User: What chemical problem does this site pose for a nanobody? The target is an HNH nuclease domain-containing protein from Azospirillum.

Target sequence: MSRSKLARRRQRLAKFQDDCCFLCGKPLGIEDGGADAPSTHHFIPLSKGGPCNALTNQVVAHRHCNQMIGDRMPTRKEWRRYLKIMWARGFVDTESDAV

Starting nanobody: QVQLVESGGGLVQAGGSLRLSCAASGITSSIFIEGWYRQAPGKERELVAGIIIIVGSTYYADSVKGRFTISRDNAKNTVYLQMNSLKPEDTAVYYCAAISRTSSNGFYWGQGTQVTVSS

Computed backbone of the complex, before any changes:
């Protein structure tokens, strides 16, 4: 998938999070570079068996926050937030990557 | 592509126990998280318990921790919620949910099973 398609997909996913970082809750940066830039965060870390390419294991976080978290398993608060996001995505049939 | 069917609900007195079952069918090898939600009248659905299938890690809401146990029988593609020391506050419709690793619509719900705790 091209870089521009990945960026658009991240933007669509971020709308279900009110354009805020999944991890810290503060607004995501607009630009693609830098510490505040949006990045894909795997809810279940890949090192802990999380699926790499599944949209259901992907949320959007600051690049900085994502880097700092390492491979920690989700907290109870993060589980609750994640499931709320998945409800919102699941209610509005998440669009195929092929669009 | 995943269907979930809950069973095991019913009426029980406070302090009693129930075991809920959630049987999965379809492309069940794609499921990587399963959980139980509940919804009481006039309230939003809340997560009760969850399990990451590959590693067996579990999560419990504070309100049920120590009383409820989530487990999975991989051979039967069935997730259980053992509910002990039930309280009237546990009265709700309980829903099984599954999260699939597919790249598209990957969140599935069952139809729900009623649990009523009388006292």
């Amino acid at each position: 998938m091209s870089r521009s398609k990945l960026a658009r997909r991240r933007q669509r996913l971020a709308k279900f999070q009110d354009d805020c970082c999944f991890l810290c809750g503060k607004p995501l940066g607009i630009e693609d570079g830098g510490a505040d830039a949006p990045s894909t965060h795997h809810f279940i870390p890949l090192s802990k068996g999380g699926p790499c390419n599944a949209l259901t294991n992907q949320v959007v976080a600051h690049r900085h926050c994502n880097q700092m978290i390492g491979d920690r398993m989700p907290t109870r608060k993060e589980w609750r937030r994640y499931l709320k996001i998945m409800w919102a995505r699941g209610f509005v049939d998440t669009e195929s990557d092929a669009v | 592509q995943v269907q979930l069917v809950e069973s095991g609900g019913g009426l029980v007195q406070a302090g009693g126990s129930l075991r809920l079952s959630c049987a999965a069918s379809g492309i069940t090898s794609s499921i990587f998280i399963e959980g139980w939600y509940r919804q009481a009248p006039g309230k939003e659905r809340e997560l009760v318990a969850g399990i990451i299938i590959i590693v067996g890690s579990t999560y419990y809401a504070d309100s049920v921790k120590g009383r409820f146990t989530i487990s999975r029988d991989n051979a039967k593609n069935t997730v259980y919620l053992q509910m002990n020391s039930l309280k009237p506050e546990d009265t709700a419709v309980y829903y099984c949910a599954a999260i699939s690793r597919t790249s598209s619509n990957g969140f599935y719900w069952g139809q729900g099973t009623q649990v009523t705790v009388s006292s």

Reply: The binder has to cover exposed aromatic and aliphatic side chains on a helix and nearby loops, while accommodating the charges and backbone polar groups among them. All structures and outcomes here are computed, not measured. Numbering is sequential along each chain, not an antibody scheme. Substitutions are in the binder, and each variant is compared with the template, the best design so far.

User: Which binds more tightly, the G35->F variant or the starting template?

Reply: The variant, by prediction, so it becomes the template. G35 in CDR1 has no lasting contact, whereas phenylalanine reaches target L83, probably burying exposed hydrophobic surface. Binder I54 also gains contact with target G49.

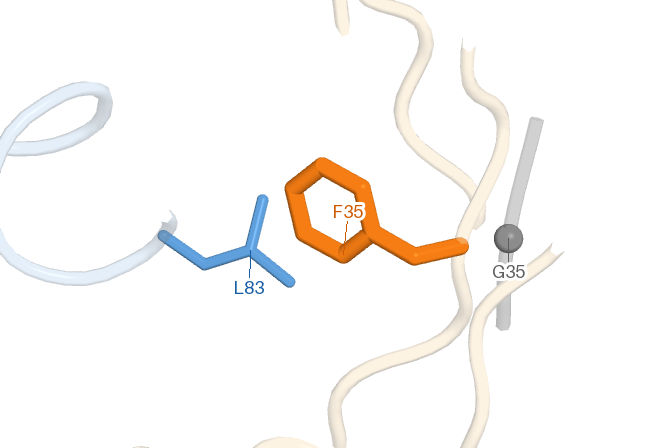
G35->F beside target L83, with the old side chain gray, the new one orange and target residues blue. Only one of the repeated predictions is pictured each time, with dashes for its possible hydrogen bonds; the discussion ignores those that don't recur across predictions.

User: Does I33->V gain or lose affinity?

Reply: It loses predicted affinity and is dropped. I33 in CDR1 rests against target F43, I44, W79 and Y82. Valine, a carbon shorter, only grazes target W79, Y82 and L83, so it seems too small for this hydrophobic patch.

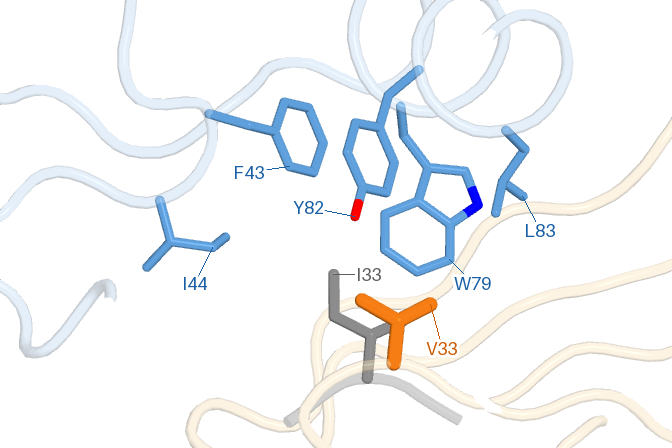
I33->V with target F43, I44, W79, Y82 and L83.

User: Would I52->N bind better or worse?

Reply: Far worse in the prediction, so the template stays. I52 in CDR2 lies against target I44 and W79, and the variant has no reliable placement. A polar amide is probably costly to bury there.

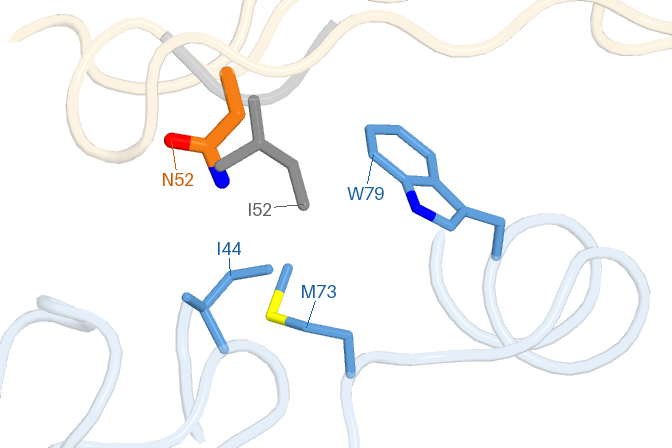
I52->N with target I44, M73 and W79.

User: Is binding lost with I52->M/I54->G/S104->A?

Reply: Yes, predicted binding declines, and none is kept. Methionine still meets target I44 and W79, but CDR2 position 54 loses target G49, and CDR3 position 104 loses its faint touch on target E95. Lost packing may matter, though the effects cannot be separated.

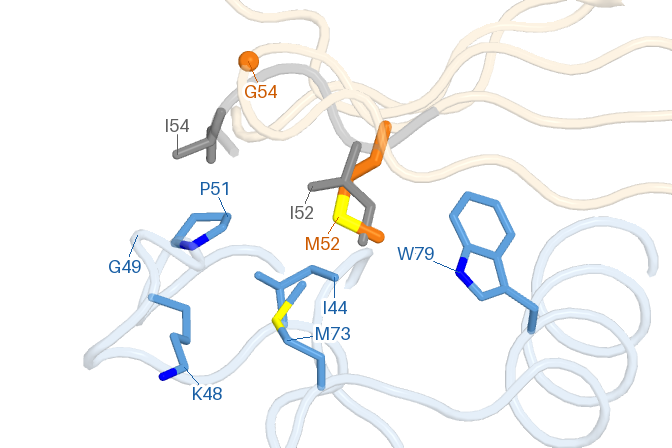
I52->M and I54->G with target I44, K48, G49, P51, M73 and W79.

User: How does I33->R/I54->E look for binding?

Reply: Very poor: predicted binding falls sharply, and the pair is discarded. Charges replace isoleucines that covered the target's hydrophobic patch and G49, and no dependable binding mode emerges. Stripping water from either charge could be responsible.

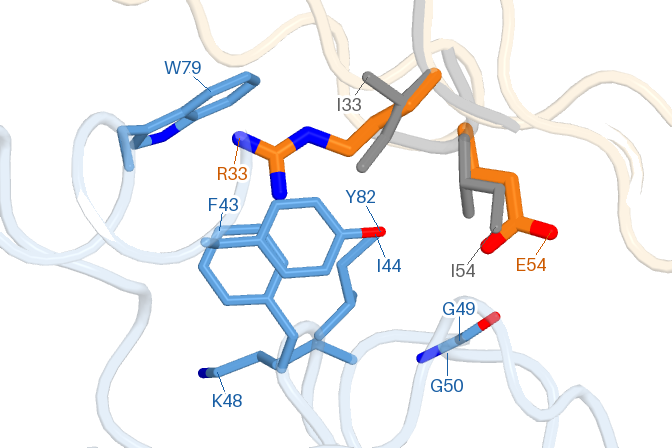
I33->R/I54->E laid onto the template's pose, with target F43, I44, K48, G49, G50, W79 and Y82.

User: Is I99->R likely to hurt the interaction?

Reply: Yes, severely by prediction, so I99 stays. This CDR3 residue nestles against target T56, Y82 and M86. With arginine the docking becomes uncertain, plausibly because these neighbors offer a long cation no countercharge.

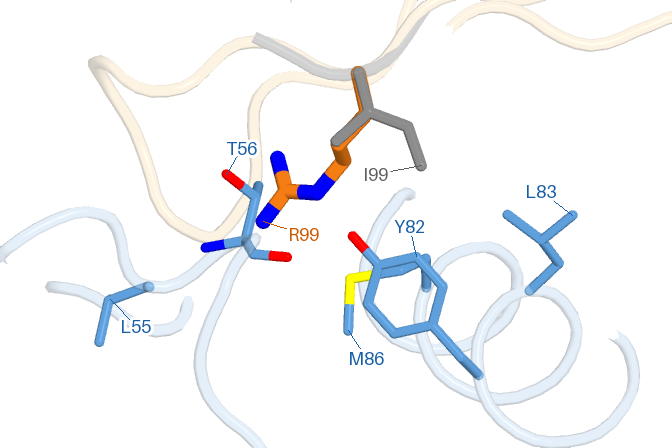
I99->R laid onto the template's pose, with target L55, T56, Y82, L83 and M86.

User: Compare I52->L with the template: which binds more tightly?

Reply: The template is predicted to, and it stays. Leucine touches target I44 and W79 just as isoleucine does, so the contacts do not explain the loss.

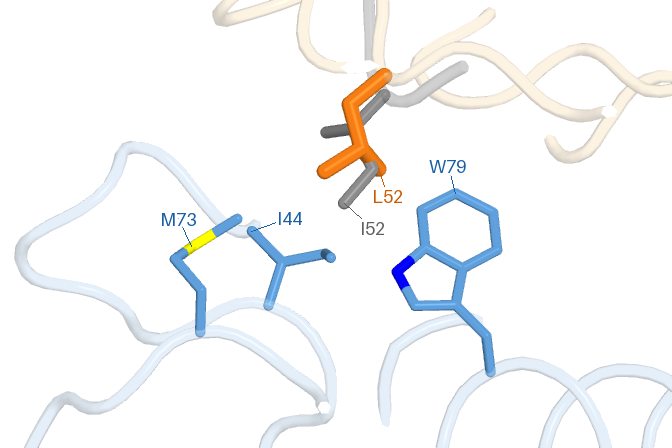
I52->L with target I44, M73 and W79.

User: Does G50->W gain or lose affinity?

Reply: It loses a great deal of predicted affinity and is set aside. G50 in CDR2 just brushes target W79, and the tryptophan variant finds no convincing pose. There is probably no room for an indole.

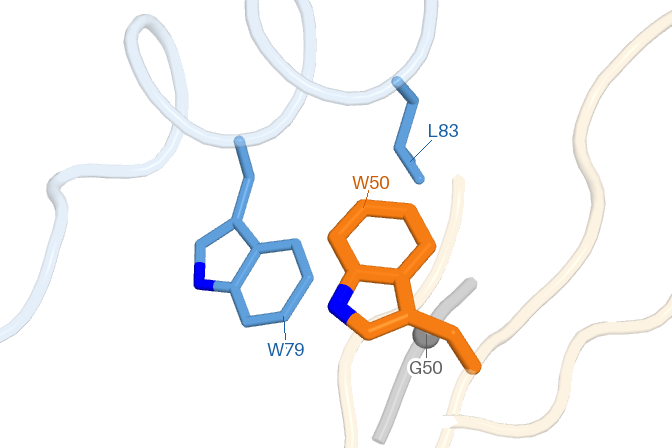
G50->W with target W79 and L83.

User: Would I53->T/F107->Q bind better or worse?

Reply: Better, as modelled, and this becomes the template. CDR2 position 53 has no lasting contact either way. In CDR3, F107 lay on target W87; glutamine instead meets target V92 and hydrogen-bonds to the backbone of target D93, which a phenyl ring cannot do.

The pose shifts too. Binder V55 gains target I44 and binder Y59 gains target R80 and L83, while binder I33 leaves target F43 and I44, and binder R45 leaves target W87. The hydrogen bond may help, but neither substitution is tested alone.

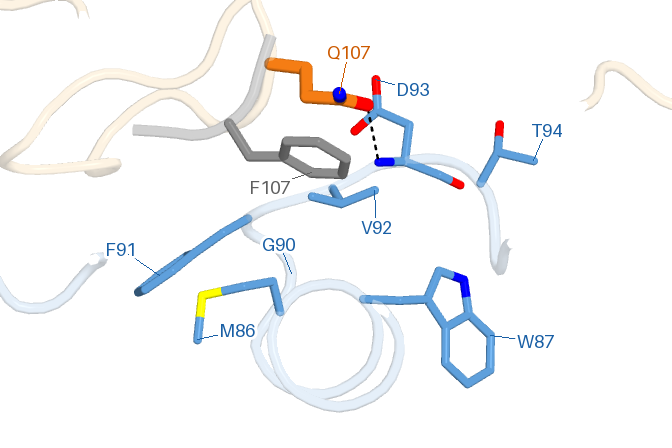
F107->Q with target M86, W87, G90, F91, V92, D93 and T94.

User: Is binding lost with S100->D?

Reply: No, predicted binding improves, and D100 joins the template. Both residues hydrogen-bond to target T56 through their backbone, and neighboring binder I99 gains target V92. Aspartate shows no new partner, so it may act indirectly on the shape of CDR3.

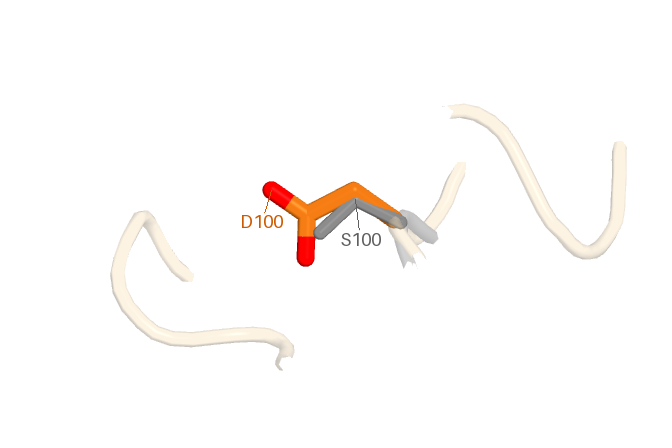
S100->D, with no target residue close enough to be drawn.

User: How does F32->L/I52->N look?

Reply: Very poor, with much weaker computed binding, so neither is kept. In CDR1, leucine retains target I44, P51 and N57 but loses target T56. Asparagine still meets target I44 and W79, but the pose shifts and binder V55 leaves target I44. The buried amide is the likelier culprit, since I52->N alone also fares badly.

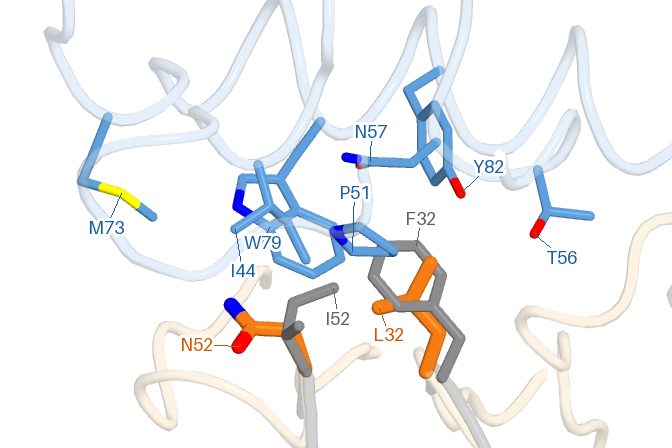
F32->L/I52->N with target I44, P51, T56, N57, M73, W79 and Y82.

User: Is I31->L likely to hurt?

Reply: No, the predicted interaction stays about the same, and the template is unchanged. Neither residue at this CDR1 position holds a contact with the target, and binder I54 slipping off target G50 has little apparent effect.

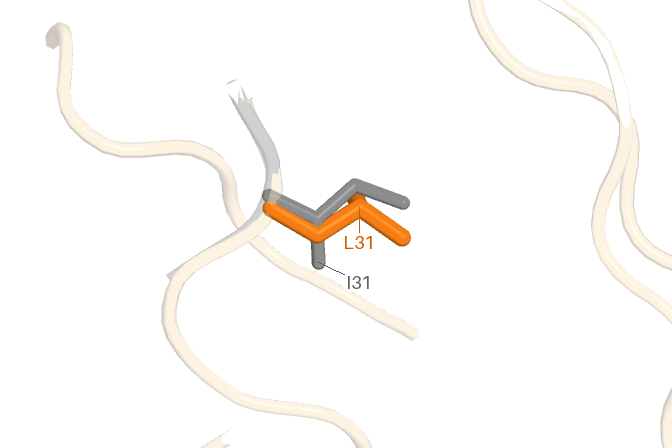
I31->L, with no target residue near enough to be shown.

User: Which binds more tightly, S57->R or the template?

Reply: The template, by a wide predicted margin, so S57 stays. This CDR2 serine hydrogen-bonds to target W79. Arginine trades that for contact with target M73 and a hydrogen bond to the backbone of target P74. The pose shifts, parting binder Y37 from target T94 and binder I99 from target V92. A short polar group seems to fit better.

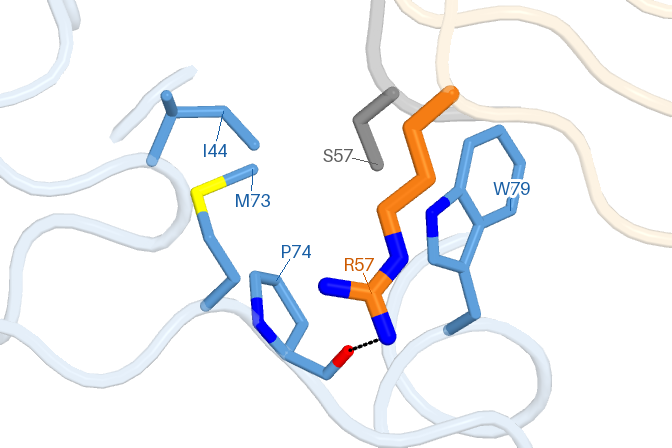
S57->R with target I44, M73, P74 and W79.

User: Does I33->Y gain or lose affinity?

Reply: It loses heavily in the prediction and is dropped. I33 now lies against target W79 and Y82, and tyrosine leaves the placement unresolved. The ring is probably too bulky; given the valine result, this spot appears selective for size.

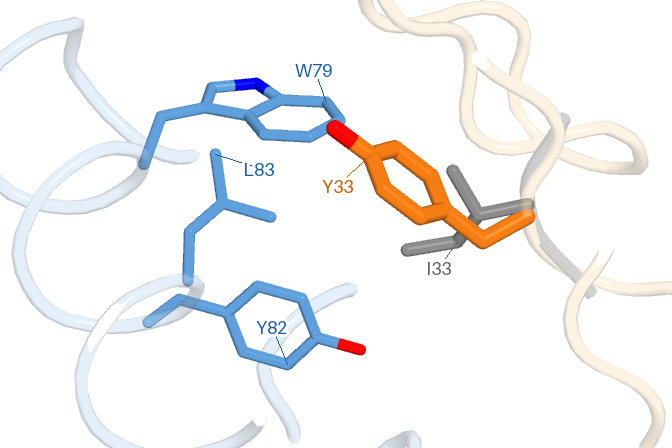
I33->Y laid onto the template's pose, with target W79, Y82 and L83.

User: Would V55->G/Q107->D bind better or worse?

Reply: Far worse, as computed, with no trustworthy pose, so the template stands. Glycine removes the CDR2 side chain covering target I44 and M73. Aspartate cannot donate a hydrogen bond as glutamine can, and brings negative charge toward target D93. Either could explain the drop.

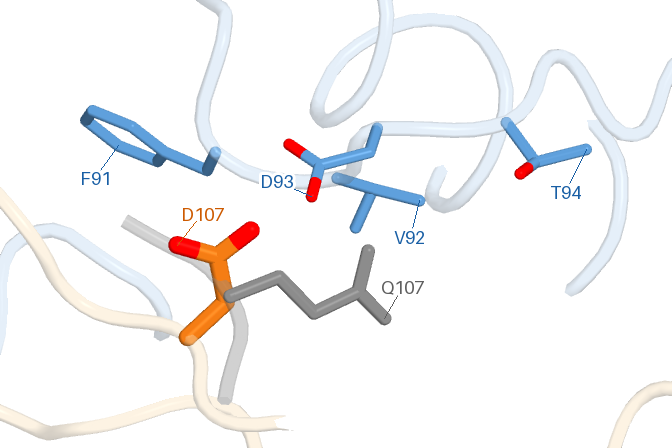
Q107->D laid onto the template's pose, with target F91, V92, D93 and T94.

User: Is binding lost with F32->L/E34->Q/I52->L?

Reply: No, it is predicted to improve, and this becomes the template. L32 keeps phenylalanine's contacts with target I44, P51, T56 and N57. L52 adds target F43 to I44 and W79, while CDR1 position 34 has no lasting contact before or after. Binder I54, V55 and S57 gain target I44, K48 and P74 respectively, though binder I54 loses target G50 and binder I99 loses target V92.

CDR2 may be settling more snugly. Since I52->L alone does worse on an earlier template, its effect seems to depend on context, and no single substitution can take the credit.

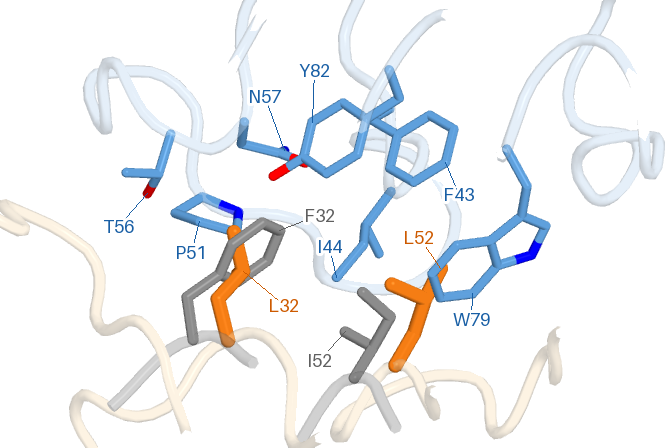
F32->L and I52->L with target F43, I44, P51, T56, N57, W79 and Y82.

User: How does R101->S/S103->R look?

Reply: Very poor: modelled binding deteriorates greatly, and the pair is dropped. In CDR3, R101 touches target A54 and makes a backbone hydrogen bond to target T56, whereas serine only meets target P51. S103 lies against target F91, whereas arginine merely skims target N53 and L55. The pose shifts, and binder L32 loses target T56. Losing these loop anchors probably matters, though either substitution could be responsible.

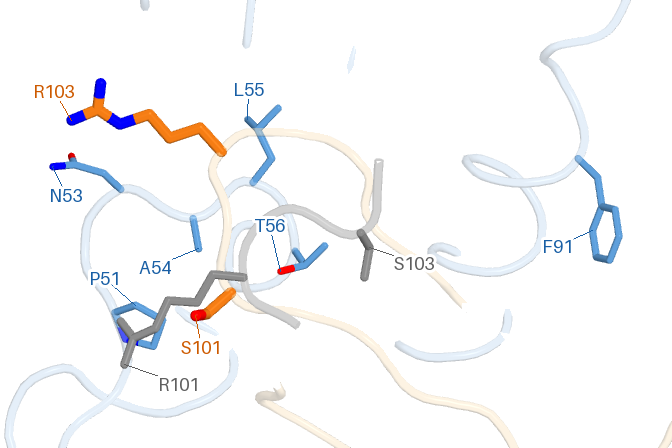
R101->S/S103->R with target P51, N53, A54, L55, T56 and F91.

User: Which design is best overall?

Reply: The one carrying F32->L/E34->Q/G35->F/I52->L/I53->T/S100->D/F107->Q. It is predicted to bind far better than the starting nanobody, with a confidently modelled interface.

Final sequence: QVQLVESGGGLVQAGGSLRLSCAASGITSSILIQFWYRQAPGKERELVAGILTIVGSTYYADSVKGRFTISRDNAKNTVYLQMNSLKPEDTAVYYCAAIDRTSSNGQYWGQGTQVTVSS

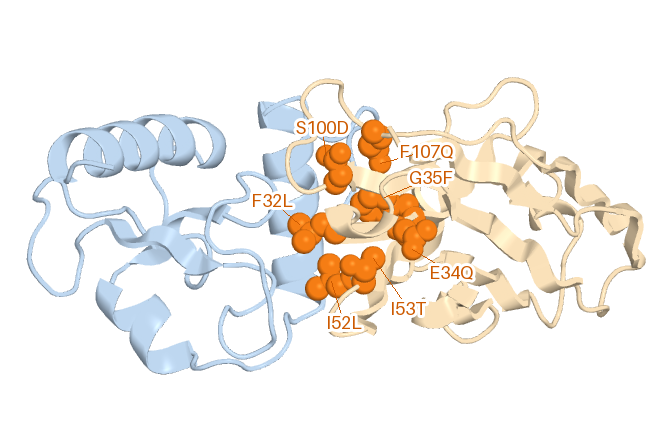
The whole final complex, with the target pale blue, the binder pale orange and side chains that differ from the start as orange spheres.

User: What does this target want from a binder?

Reply: The predictions favor a closely fitted hydrophobic center over target F43, I44, W79, Y82 and L83. The binder supplies isoleucine at 33, phenylalanine at 35 and, depending on context, leucine or isoleucine at 52. Binder L32, I54, V55, Y59 and I99 extend the packing.

Around it, they favor well-placed polar groups. Binder S57 hydrogen-bonds to target W79, the backbone of binder D100 and R101 to target T56, and binder Q107 and W109 to target D93. Framework D62 forms a salt bridge with target R76.

They disfavor shrinking or enlarging binder position 33, a bulky residue at 50, asparagine at 52, and arginine at 57 or 99. Combinations that put charges on hydrophobic surface, strip CDR2 side chains or disturb the CDR3 anchors are also predicted to weaken binding.